Researcher: The target is the tRNA threonylcarbamoyladenosine biosynthesis protein TsaE from Thermotogaceae.

Target sequence: MRRVFGCLDRKAFAKFAEVFADLLEPGVVVLLAGELGSGKTSFVKHCASRLGLDPAQVRSPTFSLVNVYEGKIKVYHIDLYRIDTDVELLMELEEILERGDGVVFVEWADRIGSFWTGEEIKITFDFCENGRIVSVEVQNERLLSELSKRWSRVAQI

Starting minibinder: SKEDEKGGPRARKKRLLRMHAILNGFLINLIQANIDHSRRQLAEAEASGDDAGGREERIRRLKDNIRRLEALKARREAARDRYRREAAAV

Predicted structure:
């Protein structure tokens, strides 16, 4: 099931990320899709305070392939933009992911082919005149309904 | 905390095992993309008429790199299948 939120201005985008982050728990995988500069890394940054992270720690992992953040929940922030990765970096990624116990954000997941299983939360970012359109897709309709309810309460202010 | 109310320890264990299966799926696809890229480079090198120094060594390195990547992929496939079985058993 898919739900569209927006157009969200800068403040509403940040608040939506916080509302979304309150639904996250260890074992959740979030796929972030959209053009360069569409808000993928910013979304992770806005989630960070709710996950017990300093938002200033959040940086694009494009060149490192993965960043690991230590909050009240561990956060793995992966960027698949680069497909020409040497074997040593792939082995380092393997080692990190084998220890994974937290929430995973994946940017550019569509760059390496289709692997949507439906258990992941897919978030797509698009531009609009005054901000971003945020689309959320997941097979778990209860999660999407809870997100929608929580957002409706916040947005009605 | 609201996170603690979302499921018991068994539900958390199952989610984490499913996450590991998903993450190994990402690794498999990433490794495959690198194999495909290396195979294109190998085909270009083999088709080249240029005998400038290093062609045979480049071909050898590309073949070795592909072999290492295939082995890494097989390990990730086995891990993904194990995590899927473990998750189903919870």

Modeller: Every structure and binding outcome here is a computed prediction, not a measurement.

Researcher: Arg15→Glu/Met19→Leu/His20→Asn in the binder: good idea or bad idea for binding?

Modeller: Bad idea; predicted binding drops sharply. In the parent, these second-helix residues meet neighbouring parts of the target: Arg15 forms a salt bridge with its Glu25, Met19 rests on its Val29 and Val104, and His20 hydrogen-bonds to its backbone at Leu97 and Gly100. The variant has no reliable placement. A glutamate facing target Glu25 may be repelled, but any of the swaps could be responsible. The starting design stays the parent.

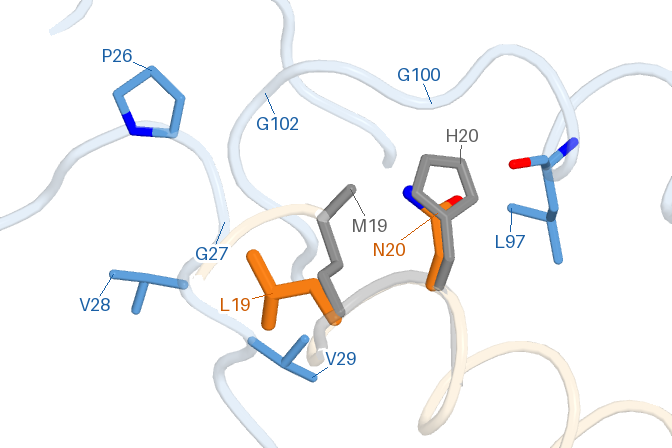
Met19→Leu/His20→Asn overlaid on the parent's pose, with old side chains gray, new ones orange, and target residues including Val29, Leu97 and Gly100 blue. Each close-up shows one of several predicted models, with close polar atoms joined by dashes; the text follows the consensus of the predictions, so the two can differ.

Researcher: Does binding survive Leu30→Arg intact?

Modeller: No, it is predicted to weaken greatly. Binder Leu30, on the second helix, sits among target Leu65, Leu90 and Ile112, and with arginine there the binder finds no convincing fit. Burying a charge among those hydrophobic side chains is probably too costly.

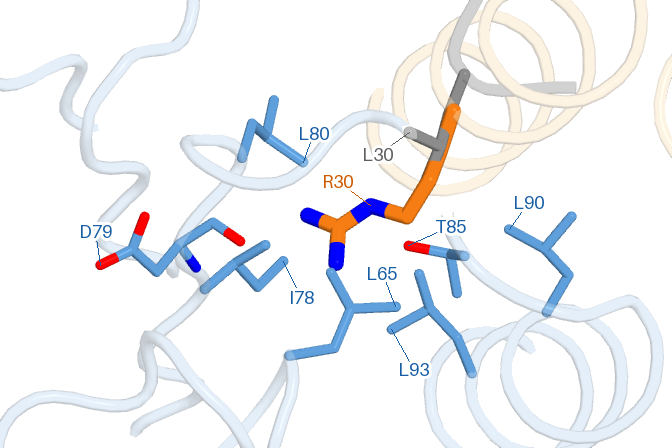
Leu30→Arg overlaid on the parent's pose, near target Leu65, Leu80 and Leu90.

Researcher: Would His20→Ile/Arg68→Asp/Arg75→Lys be a gain or a loss for binding?

Modeller: A large predicted loss, with the binder's position left uncertain. Isoleucine's side chain cannot make the hydrogen bonds of His20. On the third helix, Arg68 pairs with target Glu88, which aspartate would likely repel, while Arg75 has no stable partner. The first two swaps are the likelier causes, though neither is isolated.

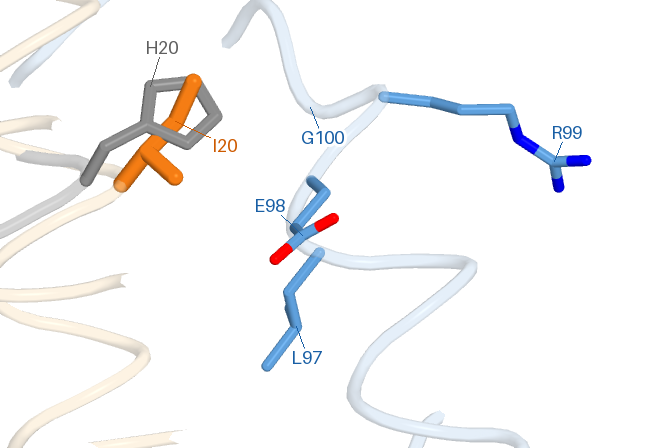
His20→Ile beside target Leu97, Glu98, Arg99 and Gly100.

Researcher: Gain, loss or no change from Asn29→Arg?

Modeller: Essentially no change in predicted binding. This second-helix position trades contact with target Ile112 for contact with target Phe115. Elsewhere, binder Arg18 loses its salt bridge to target Glu119. The site seems to accommodate a long, charged side chain without benefiting, so the parent stays.

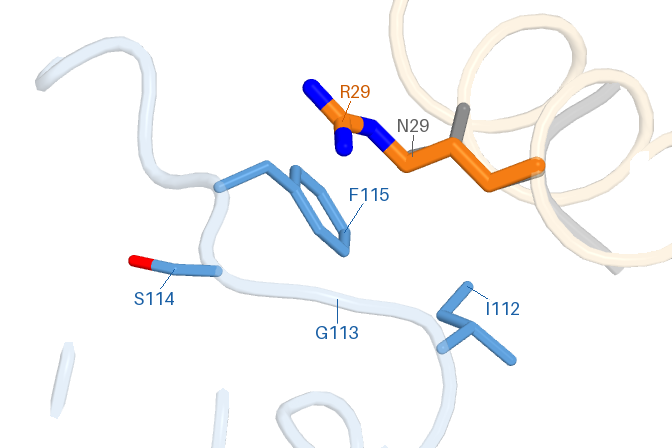
Asn29→Arg beside the target stretch from Ile112 to Phe115.

Researcher: Is Ile22→Lys/Asn34→Leu/Leu69→Val a good idea or a bad one?

Modeller: Neither, really. Modelled binding holds steady, though the binder shifts. Position 22 leaves target Val29 and Glu120 for a salt bridge with Glu119. Position 34 exchanges hydrogen bonds to the target backbone for hydrophobic contact with its Ile83, Leu90 and Ile112, and position 69 moves from target Val87 to Leu90. Binder Arg15 also lets go of target Glu25 and Pro26. These changes may cancel out, and the swaps are not kept.

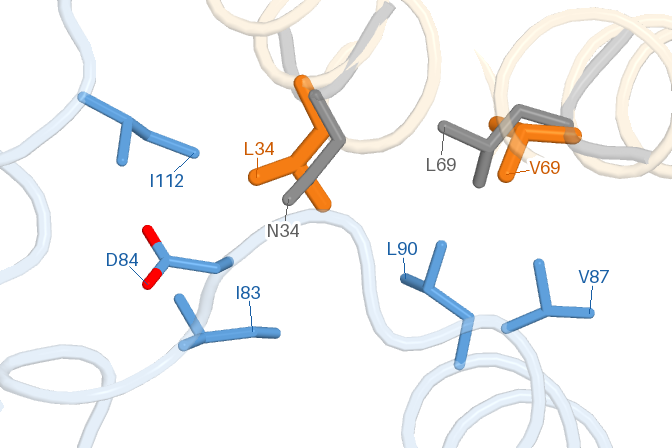
Asn34→Leu/Leu69→Val near target Ile83, Val87 and Leu90, with the parent overlaid on the new pose.

Researcher: Does binding come through Leu30→Thr intact?

Modeller: No, the prediction is far weaker binding, with no dependable arrangement of the complex. Threonine is shorter and more polar than leucine, so it probably underfills the space between target Leu65, Leu90 and Ile112. Together with the arginine result, this suggests a need for uncharged, hydrophobic bulk.

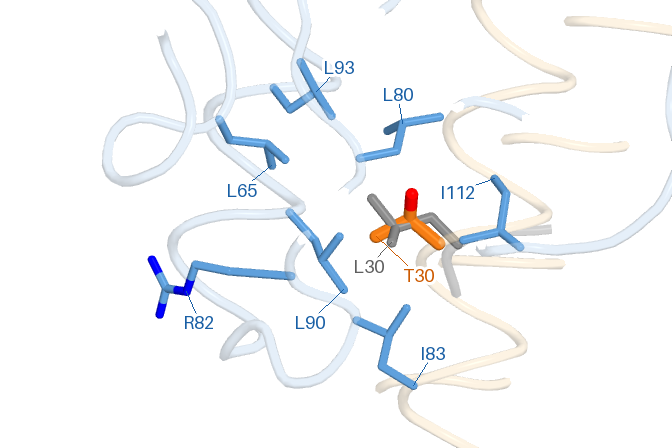
Leu30→Thr overlaid on the parent's pose, among target Leu65, Leu90 and Ile112.

Researcher: Would Ile28→Val be a gain or a loss?

Modeller: Neither one, as predicted. This second-helix position makes no lasting contact with the target as either residue, which may be why trimming it matters little. Binder Phe26 and His37 pick up contacts with target Ile112 and Asp84, respectively, without evident benefit. Ile28 stays.

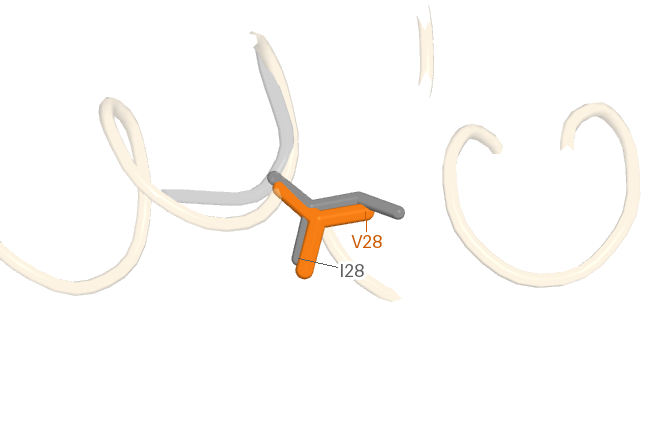
Ile28→Val, with no target residue near enough to be drawn.

Researcher: Gain, loss or no change from Glu3→Arg/Arg12→Tyr/Arg15→Val?

Modeller: A large loss in computed binding. Position 3, on the first helix, has no stable target contact before or after. Binder Arg12 and Arg15 form salt bridges with target Asp101 and Glu25, respectively, whereas their replacements only graze the target's loops. Binder Met19 also loses target Val104. Removing both charge pairs is a plausible cause, but the swaps cannot be separated.

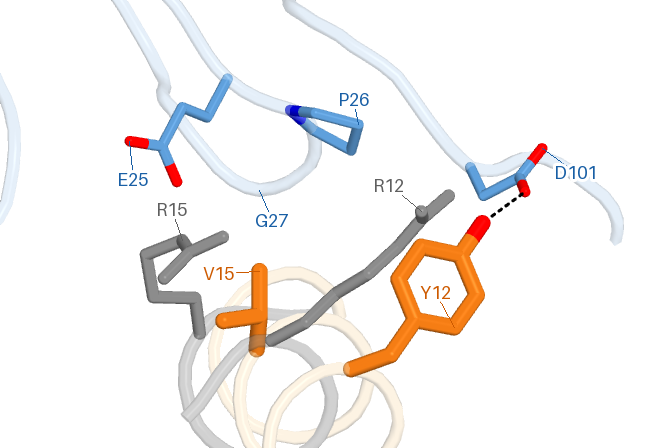
Arg12→Tyr/Arg15→Val near target Glu25, Pro26, Gly27 and Asp101.

Researcher: Asn24→Tyr: good idea or bad idea?

Modeller: Bad idea; expected binding falls steeply, and the variant cannot be placed with confidence. Binder Asn24, on the second helix, only brushes target Glu98, so its contacts do not explain the result. There may simply be no room for a ring.

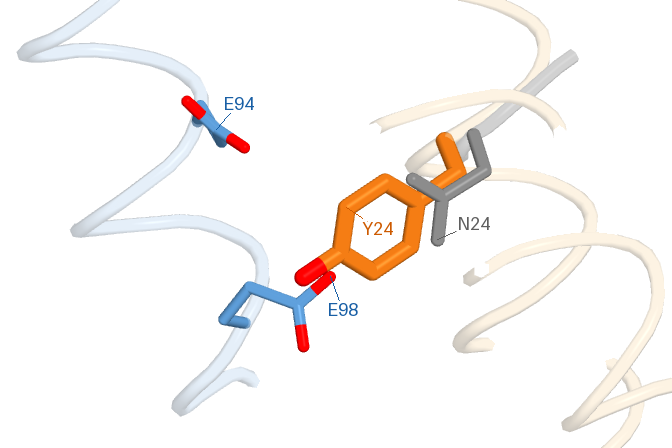
Asn24→Tyr overlaid on the parent's pose, near target Glu94 and Glu98.

Researcher: Does binding survive Leu30→Tyr intact?

Modeller: Yes, and it is predicted to improve. Tyrosine keeps leucine's contacts with target Leu65, Leu90 and Ile112 and extends to Leu80, Arg82 and Ile83. It also hydrogen-bonds to target Thr85 and the backbone of Arg82, while binder His37 settles against target Ile83 and Asp84. The ring seems to fill the hydrophobic pocket more completely, without the charge that arginine brings. This variant becomes the parent.

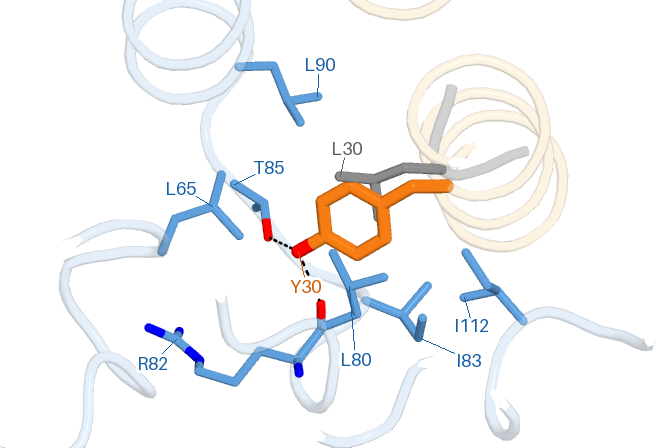
Leu30→Tyr among target Leu65, Leu80, Arg82, Ile83, Thr85, Leu90 and Ile112.

Researcher: Would Arg15→Phe/Phe26→Leu/Asn65→Met be a gain or a loss?

Modeller: A heavy predicted loss, with no trustworthy placement. Phenylalanine cannot reproduce Arg15's salt bridge to target Glu25 or its hydrogen bond to the backbone of target Pro26. Leucine offers less surface than Phe26 to target Leu31, Val106 and Phe115. Asn65, on the third helix, scarcely reaches target Val87. Each swap's share is unknown, and the parent stays.

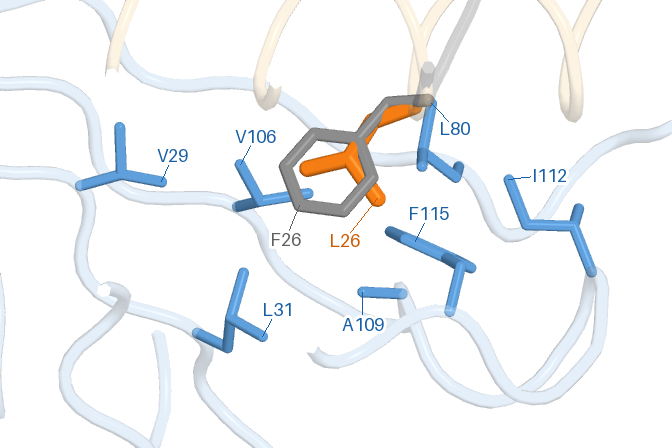
Phe26→Leu overlaid on the parent's pose, near target Leu31, Val106 and Phe115.

Researcher: Gain, loss or no change from Glu5→Tyr/Lys6→Trp/Phe26→Ile?

Modeller: A gain in predicted binding. In the parent, Glu5 and Lys6 on the first helix hardly engage the target. Now Tyr5 lies against target Leu23, Arg142, Leu143 and Glu146, with a backbone hydrogen bond to Asn140. Trp6 meets target Glu25, Val28, Ile121 and Leu143 and hydrogen-bonds to the backbone of target Leu23. Binder Lys2 joins in, bonding to the target backbone at Asp22 and Leu24.

Ile26, however, only skims target Leu31 and Val106, where phenylalanine rested. The new aromatic patch plausibly outweighs that loss, although no swap is tested alone. All three carry forward into the new parent.

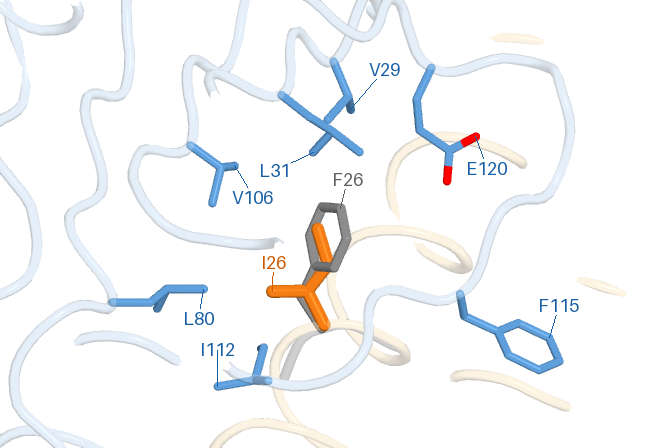
Phe26→Ile near target Leu31, Leu80, Val106, Ile112 and Phe115.

Researcher: Arg15→Ser/His20→Tyr/Arg76→Tyr: good idea or bad idea?

Modeller: Bad idea; modelled binding drops a long way. Position 15 leaves target Pro26 and Gly27 for Glu119 and Glu120. Tyr20 preserves histidine's hydrogen bonds to the target backbone. Position 76, on the third helix, gives up salt bridges with target Glu94 and Glu98 and meets Leu90 and Met91 instead. Binder Met19, Ile22 and Leu27 also lose some packing, so the second helix may sit less snugly. The swaps are dropped.

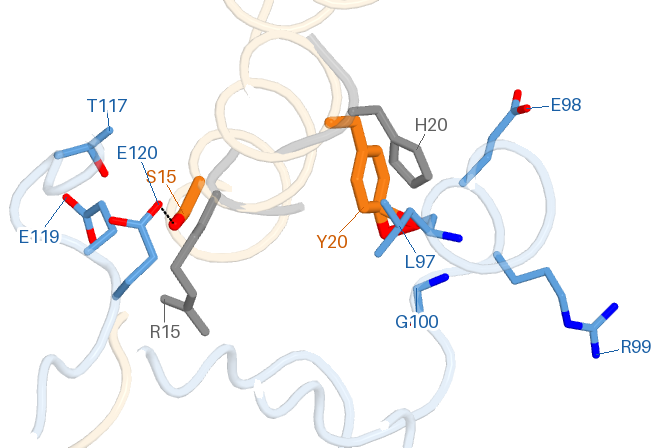
Arg15→Ser/His20→Tyr near target Leu97, Glu98, Glu119 and Glu120, with the parent overlaid on the new pose.

Researcher: Does binding survive Trp6→Tyr/Asn29→Leu/Arg76→Thr intact?

Modeller: Yes, about intact in the prediction. Tyr6 retains most of tryptophan's contacts, though not target Ile121. Leu29 loses a hydrogen bond to the backbone of target Gly113 but adds contact with Phe115. Thr76 gives up the salt bridges to target Glu94 and Glu98, so they appear dispensable or compensated here. The parent is unchanged.

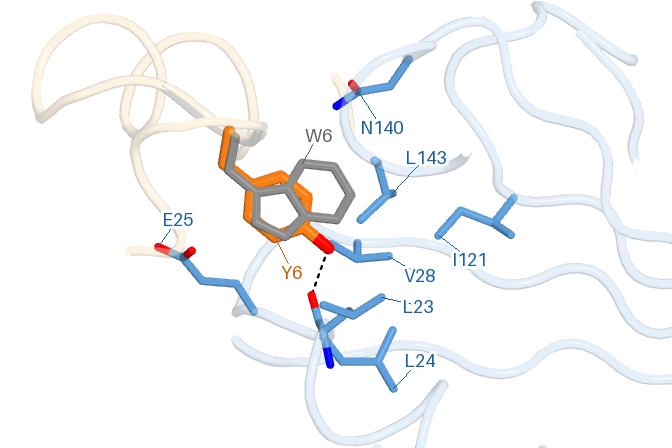
Trp6→Tyr among target Leu23, Glu25, Val28, Ile121 and Leu143.

Researcher: Would Tyr30→Phe be a gain or a loss?

Modeller: Neither one; computed binding is about the same. Phenylalanine touches the same pocket residues but lacks the hydrogen bonds to target Arg82 and Thr85. Since only the hydroxyl is removed, tyrosine's advantage over leucine probably comes mainly from its ring. Tyr30 stays.

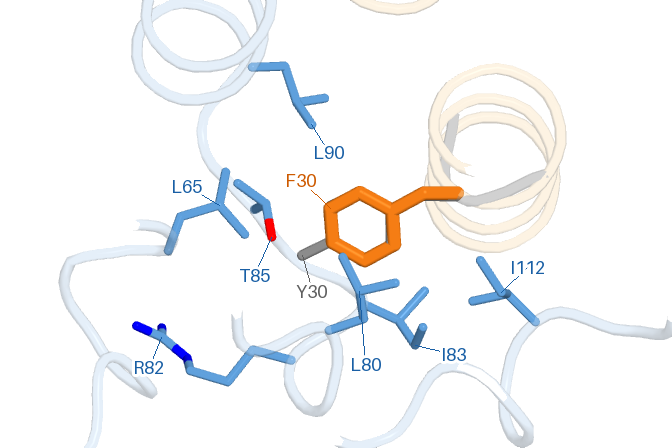
Tyr30→Phe among target Leu65, Arg82, Ile83, Thr85 and Leu90.

Researcher: Gain, loss or no change from Arg12→Phe/Arg18→His/Arg68→Trp?

Modeller: A large predicted loss, with no well-defined complex. In the parent, Arg12 leans on target Pro26, Arg18 pairs with target Glu119, and Arg68 touches target Val87 while pairing with Glu88. Replacing flexible, positive side chains with rings probably spoils the match to this acidic surface, though no single swap can be blamed.

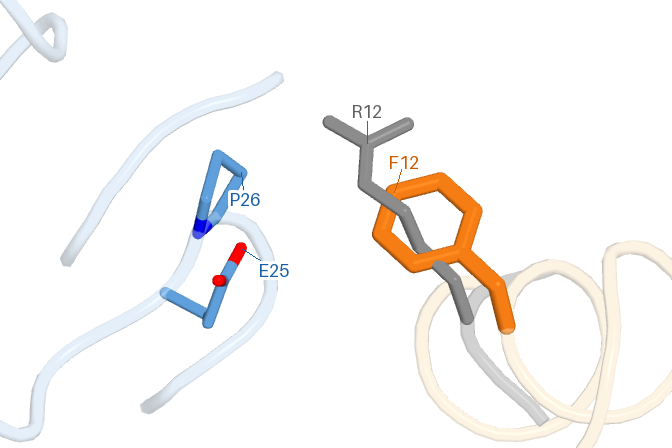
Arg12→Phe overlaid on the parent's pose, beside target Glu25 and Pro26.

Researcher: Which design comes out best overall?

Modeller: The one carrying Glu5→Tyr/Lys6→Trp/Phe26→Ile/Leu30→Tyr. It is predicted to bind far better than the start, with a confidently modelled interface.

Final sequence: SKEDYWGGPRARKKRLLRMHAILNGILINYIQANIDHSRRQLAEAEASGDDAGGREERIRRLKDNIRRLEALKARREAARDRYRREAAAV

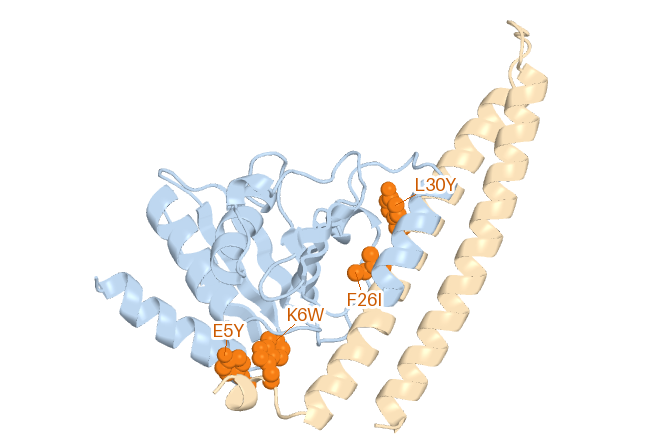
The whole final complex, with the target pale blue, the binder pale orange and side chains that differ from the start as orange spheres.

Researcher: What does this target want from a binder?

Modeller: Most clearly, the predictions favor an aromatic ring at binder position 30, tyrosine or phenylalanine, in the pocket lined by target Leu65, Leu80, Ile83, Leu90 and Ile112. Binder Met19, Ile22, Leu23 and Leu27 continue that hydrophobic face along the second helix. Aromatics at binder positions 5 and 6 appear to add a foothold around target Leu23 and Leu143, though that evidence comes from combined swaps.

Around this core, the predictions favor keeping binder Arg12, Arg15, Arg18 and Arg68 near the target's loops and acidic residues, and His20 against its backbone. Every variant replacing any of these fares far worse, but always with other swaps present. Binder positions 28 and 29 look more forgiving. The changes to avoid are a charged or small polar residue at 30, a bulky ring at 24, and the removal of several interface arginines together.